# Nanobody variants against a spirochaete helix-turn-helix protein

The target is an HTH cro/C1-type domain-containing protein from Spirochaetota, and the sequence may cover only one domain. The site is mostly helical, mixing nonpolar and charged side chains. All structures and binding outcomes here are computed, not measured.

Target sequence: MKRDEYEREIIDNIRMYRQARGLTQEELGRRCNMPTGYIGGIETYKRFPKVKNLRRIAEGLEIDIAYLMSPKVAERVLEVSDVVEGINKHVRSYLDTYLKPQETDSDPPQK

Starting nanobody: EVQLVESGGGVVQPGGSLRLSCVASRINLQFLYMAWYRQTPGNQRDWLATIGPRGSTSYADSVKGRFTVSRDNAKNTVYLQMNSLRPEDTALYYCRDKVFKYWGQGTLVTVSS

Here is the predicted structure of the unmutated complex.
């Protein structure tokens, strides 16, 4: 991927999550303590924020910076997280069978 | 501020169906990963299903094949279609935004004879 294409993708993500929050460009700029027009300049591809400012934008959007910089990786993490939650529920259910307070025998119950 | 409001819960017989709705205000769901959870008394909230902004879905094994998550971006709404309901599906059902991490207030589903 060319650098210009990657930077445009990051900018598109900034716009997308700003719109998801229902913020205007000016409102996001105020959250980030940025000059008037800075977010607009980014979203029209006239400038690209340095890493320090990209972090401040993620903080202003109240999201993990990975959603801006690596959306495919962030998506994969969400998918893995769902799988882990399903597995943990299954493990907890199995352990509850062995740990229920009303069972006083020497043999664990079988599922 | 941001609110997720579930509805569509109620009392249903085993084998029945319900459709839950989650309507958002002050965030736009079309860009977000949305999930459904449920909770029984004395237990943690259990993940059930997730739907991504491009329509990808995933399900917990306990509900796979019976529950379907979907979205209607024009209505800023996510749905959980629940079929073949069982008494163990009785719970308080929650909608969640996995990106900004908001929770709804919950809607009660009771499955009993």
């Amino acid at each position: 991927m060319k650098r210009d294409e990657y930077e445009r993708e990051i900018i598109d993500n900034i716009r997308m999550y700003r719109q998801a929050r229902g913020l205007t460009q000016e409102e996001l700029g105020r959250r980030c303590n940025m000059p008037t027009g800075y977010i607009g300049g980014i979203e029209t591809y006239k400038r690209f924020p340095k890493v320090k400012n990209l972090r401040r934008i993620a903080e202003g959007l109240e999201i993990d910076i990975a959603y801006l910089m690596s959306p495919k990786v962030a998506e994969r993490v969400l998918e893995v997280s769902d799988v882990v939650e399903g597995i943990n529920k299954h493990v907890r259910s199995y352990l509850d069978t062995y740990l229920k307070p009303q069972e006083t025998d020497s043999d664990p119950p079988q599922k | 501020e941001v609110q997720l409001v579930e509805s569509g819960g109620g009392v249903v017989q085993p084998g029945g169906s319900l459709r839950l709705s989650c309507v958002a205000s002050r965030i736009n769901l079309q860009f977000l990963y949305m999930a459904w959870y449920r909770q029984t008394p004395g237990n943690q909230r259990d993940w059930l299903a997730t739907i991504g902004p491009r329509g990808s879905t995933s399900y917990a094994d306990s509900v796979k094949g019976r529950f379907t998550v979907s979205r209607d971006n024009a209505k800023n709404t996510v749905y959980l279609q629940m079929n073949s309901l069982r008494p163990e599906d009785t719970a308080l059902y929650y909608c969640r935004d996995k990106v900004f991490k908001y929770w709804g207030q919950g809607t009660l589903v009771t499955v009993s004879s």

Numbering is sequential along each chain. Initially, the binder's CDR1 and CDR3 loops meet the target around Met16 to Arg21, Ile63, Tyr67 and Glu75, while CDR2 and the framework reach toward target Asp82, Glu85 and Lys89. Each trial changes the parent, the best design so far.

## Trial 1: I27T/F31L/S58T/F100M

Predicted affinity falls sharply, and no reliable pose emerges. In the parent, binder Phe31 rests on target Met16, Gln19 and Ala20, and Phe100 on target Tyr17, Ala20, Arg21 and Ile63. Losing both rings plausibly loosens this packing, though binder Ser58's hydrogen bond to target Asp82 may also suffer.

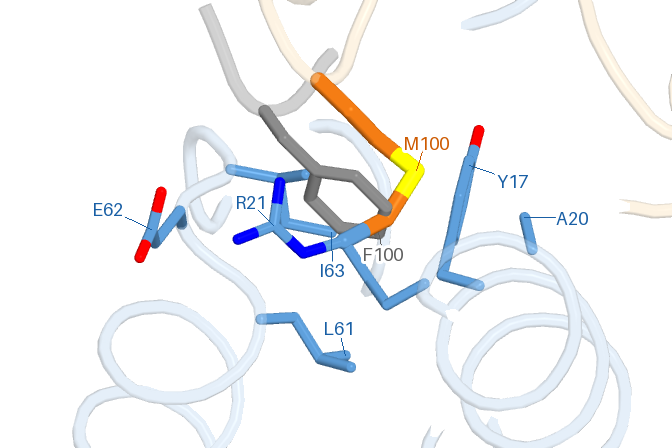
F100M near target Tyr17, Ala20, Arg21 and Ile63, with the old side chain gray, the new orange and the target blue. These views use one predicted model apiece and draw its polar contacts as dashes; the text goes by what most predictions agree on, which may be fewer bonds.

## Trial 2: F31Y/K98R

This pair is favored by the calculation and becomes the parent. Binder Tyr31 keeps the old ring's packing and adds a hydrogen bond to target Gln19. In CDR3, Lys98 formed a salt bridge with target Asp82; Arg98 bridges both Glu75 and Asp82 and lies against Leu78, as suits its longer reach and broad charged group. The pose shifts, bringing binder Leu32 onto target Tyr17, so the credit cannot be divided.

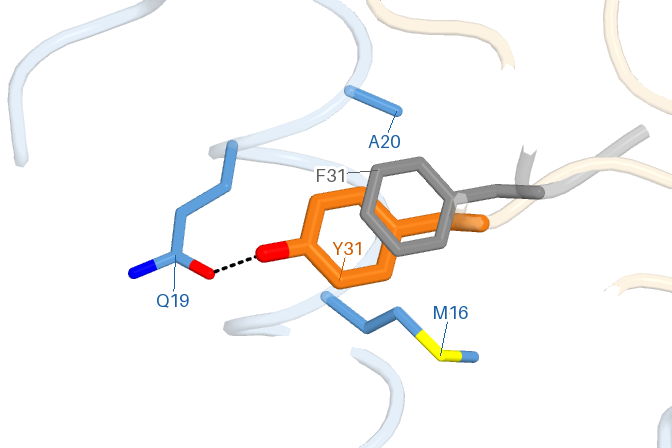
F31Y beside target Met16, Gln19 and Ala20.

## Trial 3: N28H/L32F/Y33W/R98K

The variant is far inferior by the score and cannot be placed with confidence. Binder Leu32 and Tyr33 sat against target Tyr17 and Pro71 respectively, where larger rings may crowd. The changes also disturb binder Asn28, on target Ala20, and remove the bridging arginine.

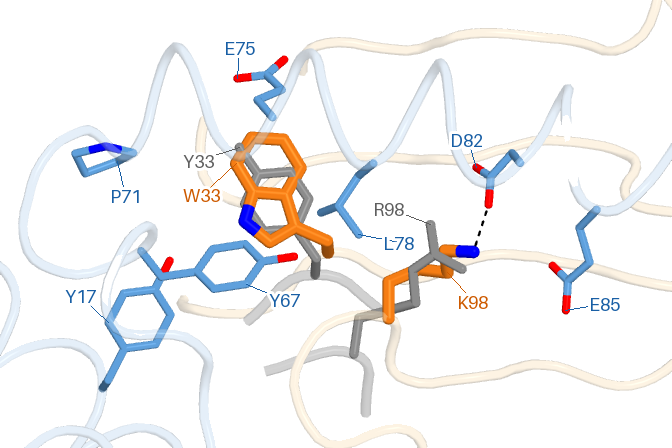
R98K and Y33W near target Pro71, Glu75, Leu78 and Asp82.

## Trial 4: Y33S/F100Y

These changes are expected to reduce affinity greatly, and the pose is uncertain. Serine is probably too small to cover target Pro71 and Glu75 as binder Tyr33 did. A hydroxyl at binder position 100 may also fit poorly near nonpolar target Ile63.

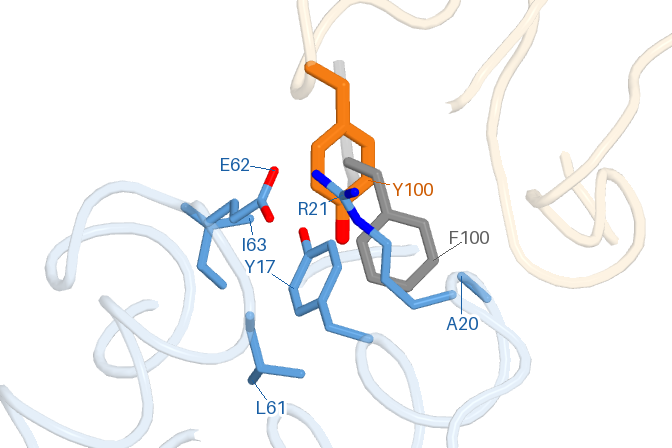
F100Y among target Tyr17, Ala20, Arg21 and Ile63.

## Trial 5: Y31M/V99T/F100Y/Y102L

The calculation strongly disfavors this set and settles on no pose. Threonine puts a polar group where binder Val99 met target Tyr17, Ile63 and Tyr67. Leucine cannot reproduce binder Tyr102's hydrogen bond to target Arg21, and the ring at binder position 31 is gone.

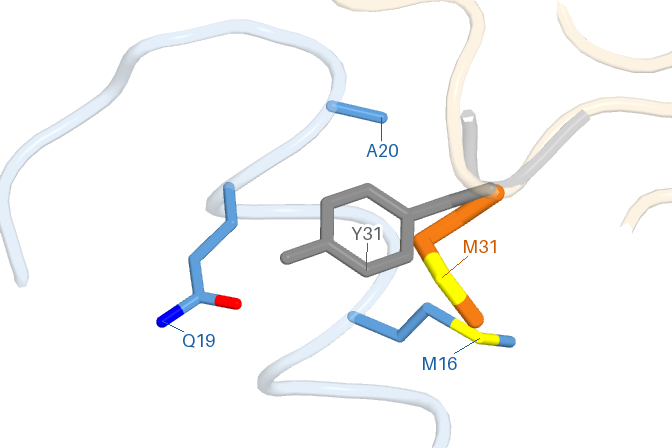
Y31M, laid onto the parent's pose, by target Met16, Gln19 and Ala20.

## Trial 6: I27R/S58R/R98I/Y102D

Predicted affinity drops steeply, with no dependable binding mode. Isoleucine cannot form binder Arg98's salt bridges to target Glu75 and Asp82. Aspartate at binder position 102 could in principle pair with target Arg21, but neither it nor the arginines at the interface edge rescue the variant.

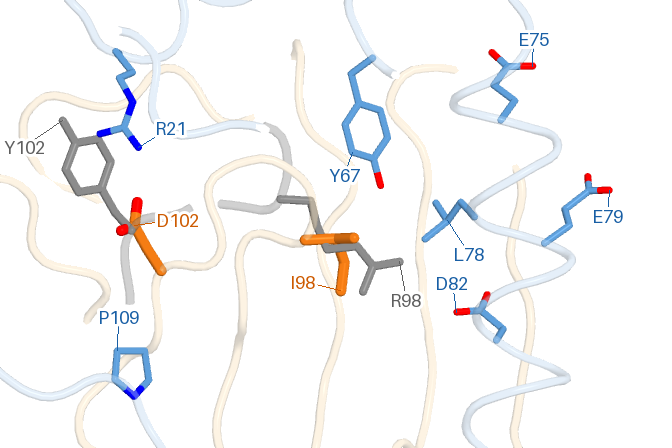
R98I and Y102D with target Arg21, Glu75, Leu78 and Asp82.

## Trial 7: Y31V/Y102A

By the score, this pair is much inferior. Binder Val31 retains target Met16 but lets go of Gln19 and Ala20, while binder Ala102 loses the hydrogen bond to target Arg21. The pose shifts, and binder Arg98 parts from target Glu75. A regained hydrogen bond between binder Thr50 and target Asp82 apparently cannot compensate.

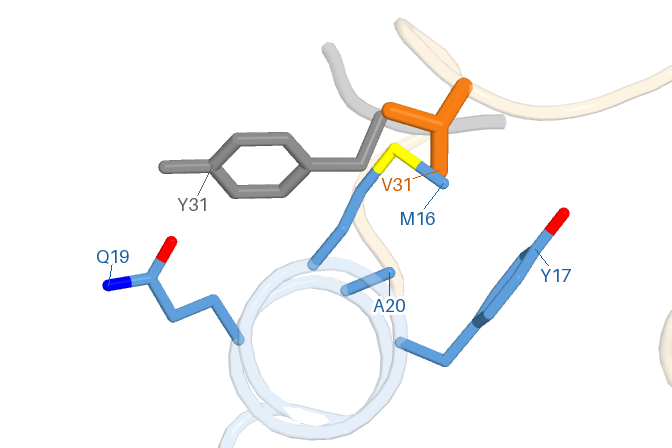
Y31V beside target Met16, Gln19 and Ala20.

## Trial 8: L32Y/Y33F/R98Y/V99L

A large fall in affinity is predicted, and the placement is unreliable. Tyrosine at binder position 98 offers no charge to target Glu75 and Asp82. The bulkier binder residues at 32 and 99 may also crowd target Tyr17.

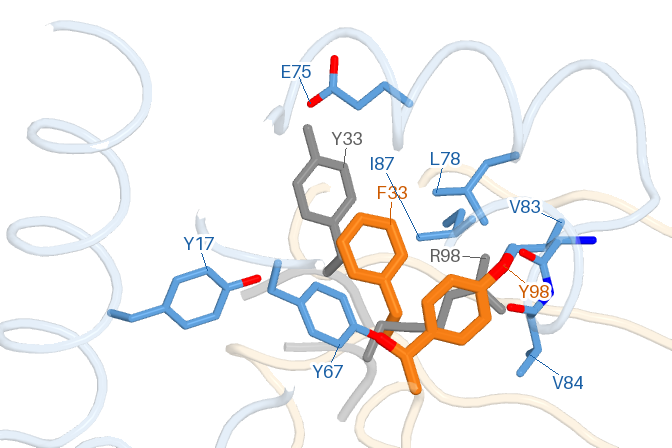
R98Y and Y33F near target Tyr17, Tyr67, Glu75 and Leu78.

## Trial 9: I27Y/L29I/G52A/K101G

Predicted affinity rises, and this variant becomes the parent. The contacts do not explain the gain. Binder Tyr27 only grazes target Ala20 and Arg21, much as isoleucine grazed Ala20, and the other changed positions make no lasting contact before or after. Binder Tyr31 even loses target Gln19 and Ala20, keeping Met16. An effect on loop shape is possible.

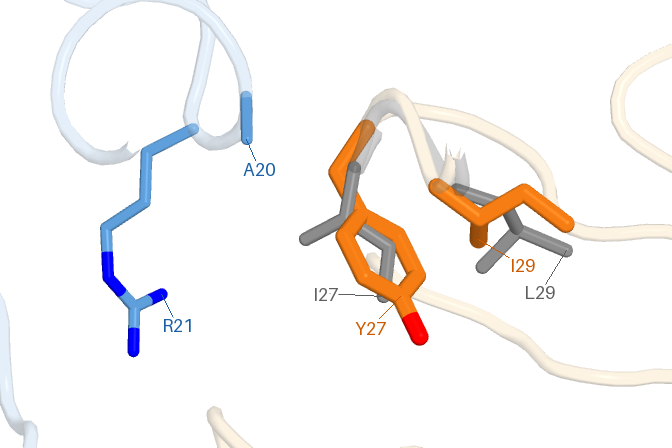
I27Y and L29I with target Ala20 and Arg21.

## Trial 10: Y31M/T50I/V99I/F100Y

This combination is heavily disfavored by the calculation, with no convincing pose. Binder Thr50 hardly reached the target, so the likelier causes are the lost ring against target Met16 or the added bulk at binder positions 99 and 100, both beside target Tyr17.

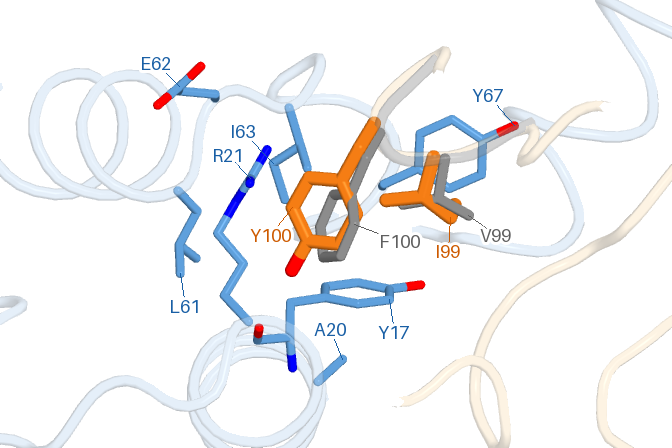
F100Y and V99I, laid onto the parent's pose, near target Tyr17, Ile63 and Tyr67.

## Trial 11: L32F/Y33W/R98N/F100S

Affinity is expected to drop greatly, and the binder finds no clear position. Short, neutral asparagine cannot replace binder Arg98's salt bridges, and serine offers little of the surface that binder Phe100 laid on target Tyr17 and Ile63. The enlarged CDR1 residues may add strain.

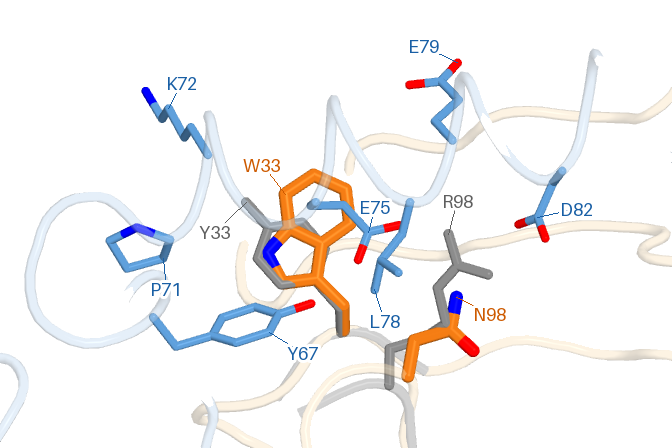
Y33W and R98N, laid onto the parent's pose, near target Pro71, Glu75 and Asp82.

## Trial 12: N28Y/F100Q

The score marks this pair as far inferior, and its pose is doubtful. Flexible, polar glutamine probably fills binder Phe100's niche poorly. Binder Asn28 shared a backbone hydrogen bond with target Ala20; tyrosine could keep that bond, but its bulk may prevent the close approach.

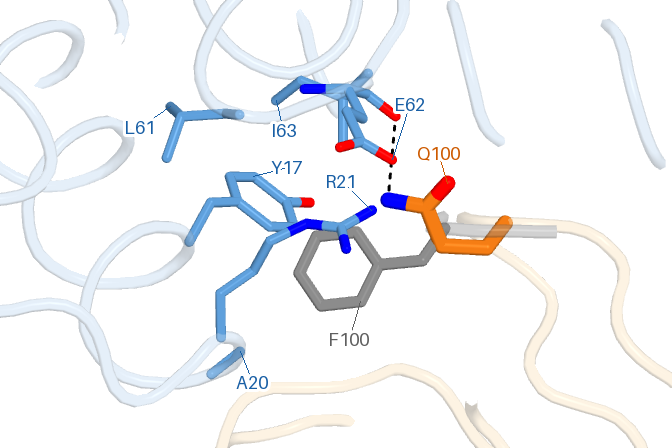
F100Q among target Tyr17, Ala20, Arg21 and Ile63.

## Trial 13: Y31R/S58A

Predicted affinity falls a long way, without a trustworthy pose. Binder Ser58 only brushed target Glu79, so suspicion rests on position 31, where a charged chain replaces a ring lying on nonpolar target Met16.

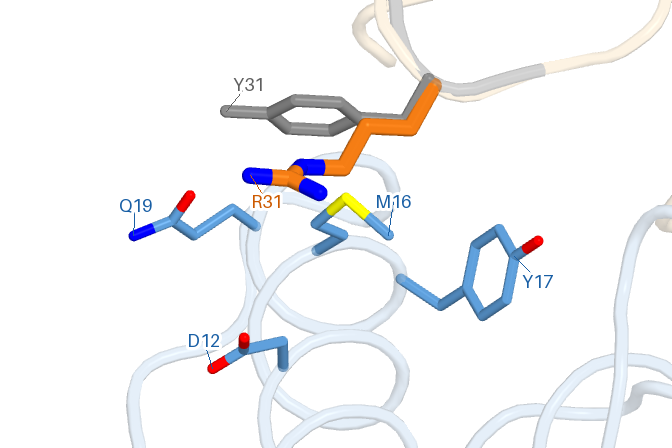
Y31R, laid onto the parent's pose, near target Asp12, Met16 and Gln19.

## Trial 14: Y31W/Y33L/V99L/F100W

The calculation disfavors this set by a wide margin and leaves the pose unresolved. Every new side chain is hydrophobic, which suggests that shape matters too. Binder positions 31, 99 and 100 all grow, while position 33 loses its ring against target Pro71.

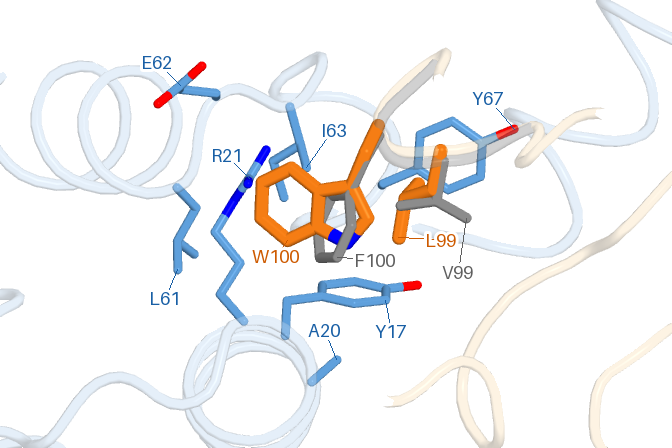
F100W and V99L, laid onto the parent's pose, near target Tyr17, Ile63 and Tyr67.

## Trial 15: Y27R/N28T

These changes are expected to reduce affinity severely, and no firm pose results. Arginine at binder position 27 may repel nearby target Arg21. Branched threonine could also upset the backbone hydrogen bond between binder Asn28 and target Ala20.

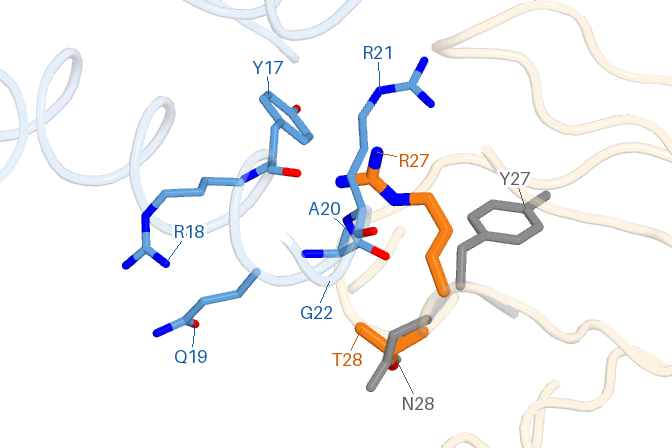
Y27R and N28T, laid onto the parent's pose, near target Ala20 and Arg21.

## Trial 16: Y27I/S58T/R98K/G101K

This variant is inferior by the score. In a shifted pose, binder Lys98 leaves target Glu75 and Leu78, pairing with Asp82 and Glu85 and hydrogen bonding to Ser81. Binder Leu32 and Tyr33 slip off target Tyr17 and Pro71, although binder Tyr31 regains target Gln19 and Ala20. The other changed residues make little or no contact. Arginine may hold the better alignment, but the reversions at 27 and 101 could also contribute.

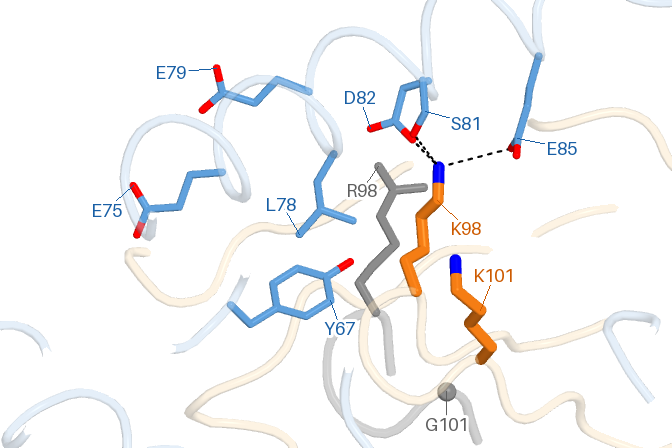
R98K and G101K near target Glu75, Ser81, Asp82 and Glu85.

## Trial 17: R26Q/L32P/Y33I/V99Y

Predicted affinity is much lower, and the docking is uncertain. Proline may distort CDR1 where binder Leu32 met target Tyr17, and isoleucine removes the ring beside target Pro71. Tyrosine may overfill binder Val99's space against target Tyr17 and Tyr67.

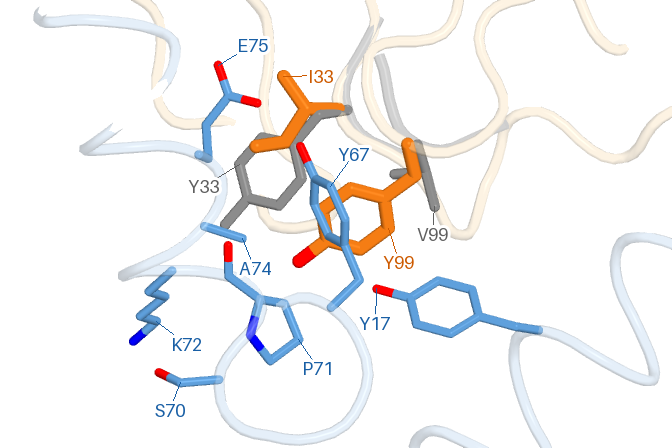
V99Y and Y33I, laid onto the parent's pose, near target Tyr17, Tyr67 and Pro71.

## Trial 18: Y27R/L32N

The pair is strongly disfavored by the calculation and yields no credible pose. Polar asparagine is probably a poorer partner for target Tyr17 than binder Leu32 was, and positive charge again arrives near target Arg21.

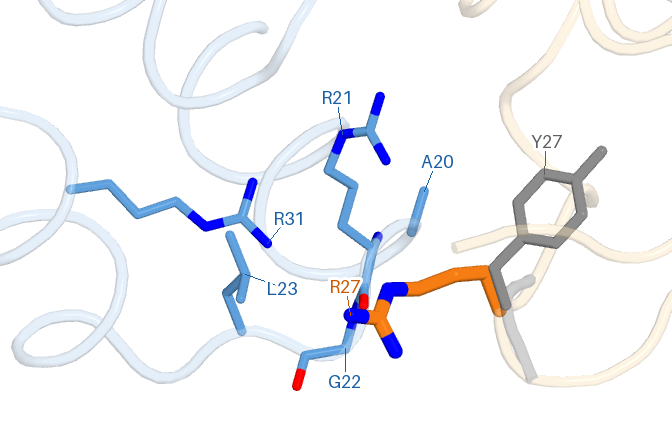
Y27R, laid onto the parent's pose, near target Ala20, Arg21 and Leu23.

## Trial 19: Y27L/V99Y

A steep loss of affinity is expected, again with an undetermined pose. Binder Tyr27 made only glancing contact, so crowding at position 99 against target Tyr17 and Tyr67 is the more direct explanation, though an indirect role for Tyr27 remains possible.

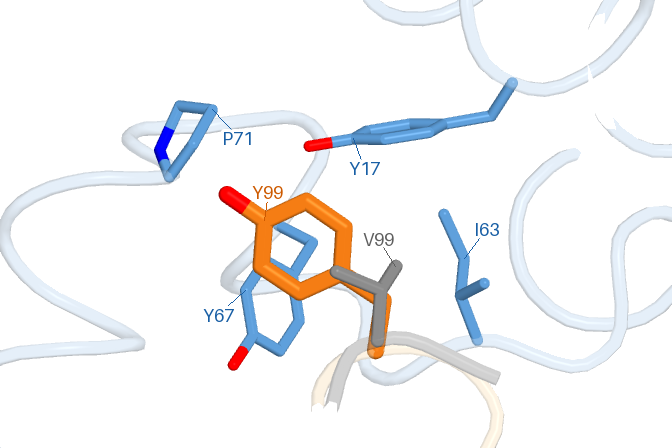
V99Y, laid onto the parent's pose, among target Tyr17, Ile63, Tyr67 and Pro71.

## Final design

The best design comes from trial 9 and carries I27Y/L29I/F31Y/G52A/K98R/K101G. It is far superior to the start by the score, and its interface is predicted with confidence.

Final sequence: EVQLVESGGGVVQPGGSLRLSCVASRYNIQYLYMAWYRQTPGNQRDWLATIAPRGSTSYADSVKGRFTVSRDNAKNTVYLQMNSLRPEDTALYYCRDRVFGYWGQGTLVTVSS

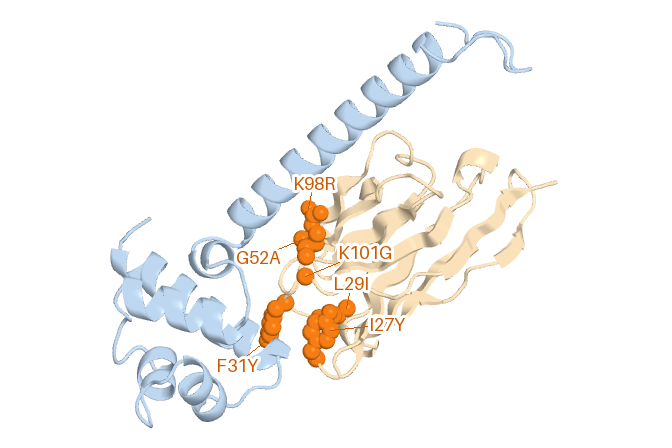
The whole final complex, with the target pale blue, the binder pale orange and side chains that differ from the start as orange spheres.

## What the target wants

No change is tested alone, so these preferences are inferences. The predictions favor close-fitting nonpolar side chains around target Tyr17: binder Leu32, a compact Val99 that also meets target Tyr67, and Phe100 reaching target Ala20, Arg21 and Ile63. They favor tyrosine rings at binder positions 31 and 33, on target Met16 and Pro71, although the hydrogen bond to target Gln19 appears dispensable.

Among polar contacts, they favor binder Arg98 spanning target Glu75 and Asp82, Asn28 close to target Ala20, and Tyr102 hydrogen bonded to target Arg21. In the framework, binder Asp46 pairs with target Lys89 and Trp47 rests on target Asp82, though neither is varied.

The calculations argue against enlarging binder positions 32 and 99, making them polar, replacing Phe100 even with another aromatic residue, removing the charge at 98, or placing arginine at 27 or 31.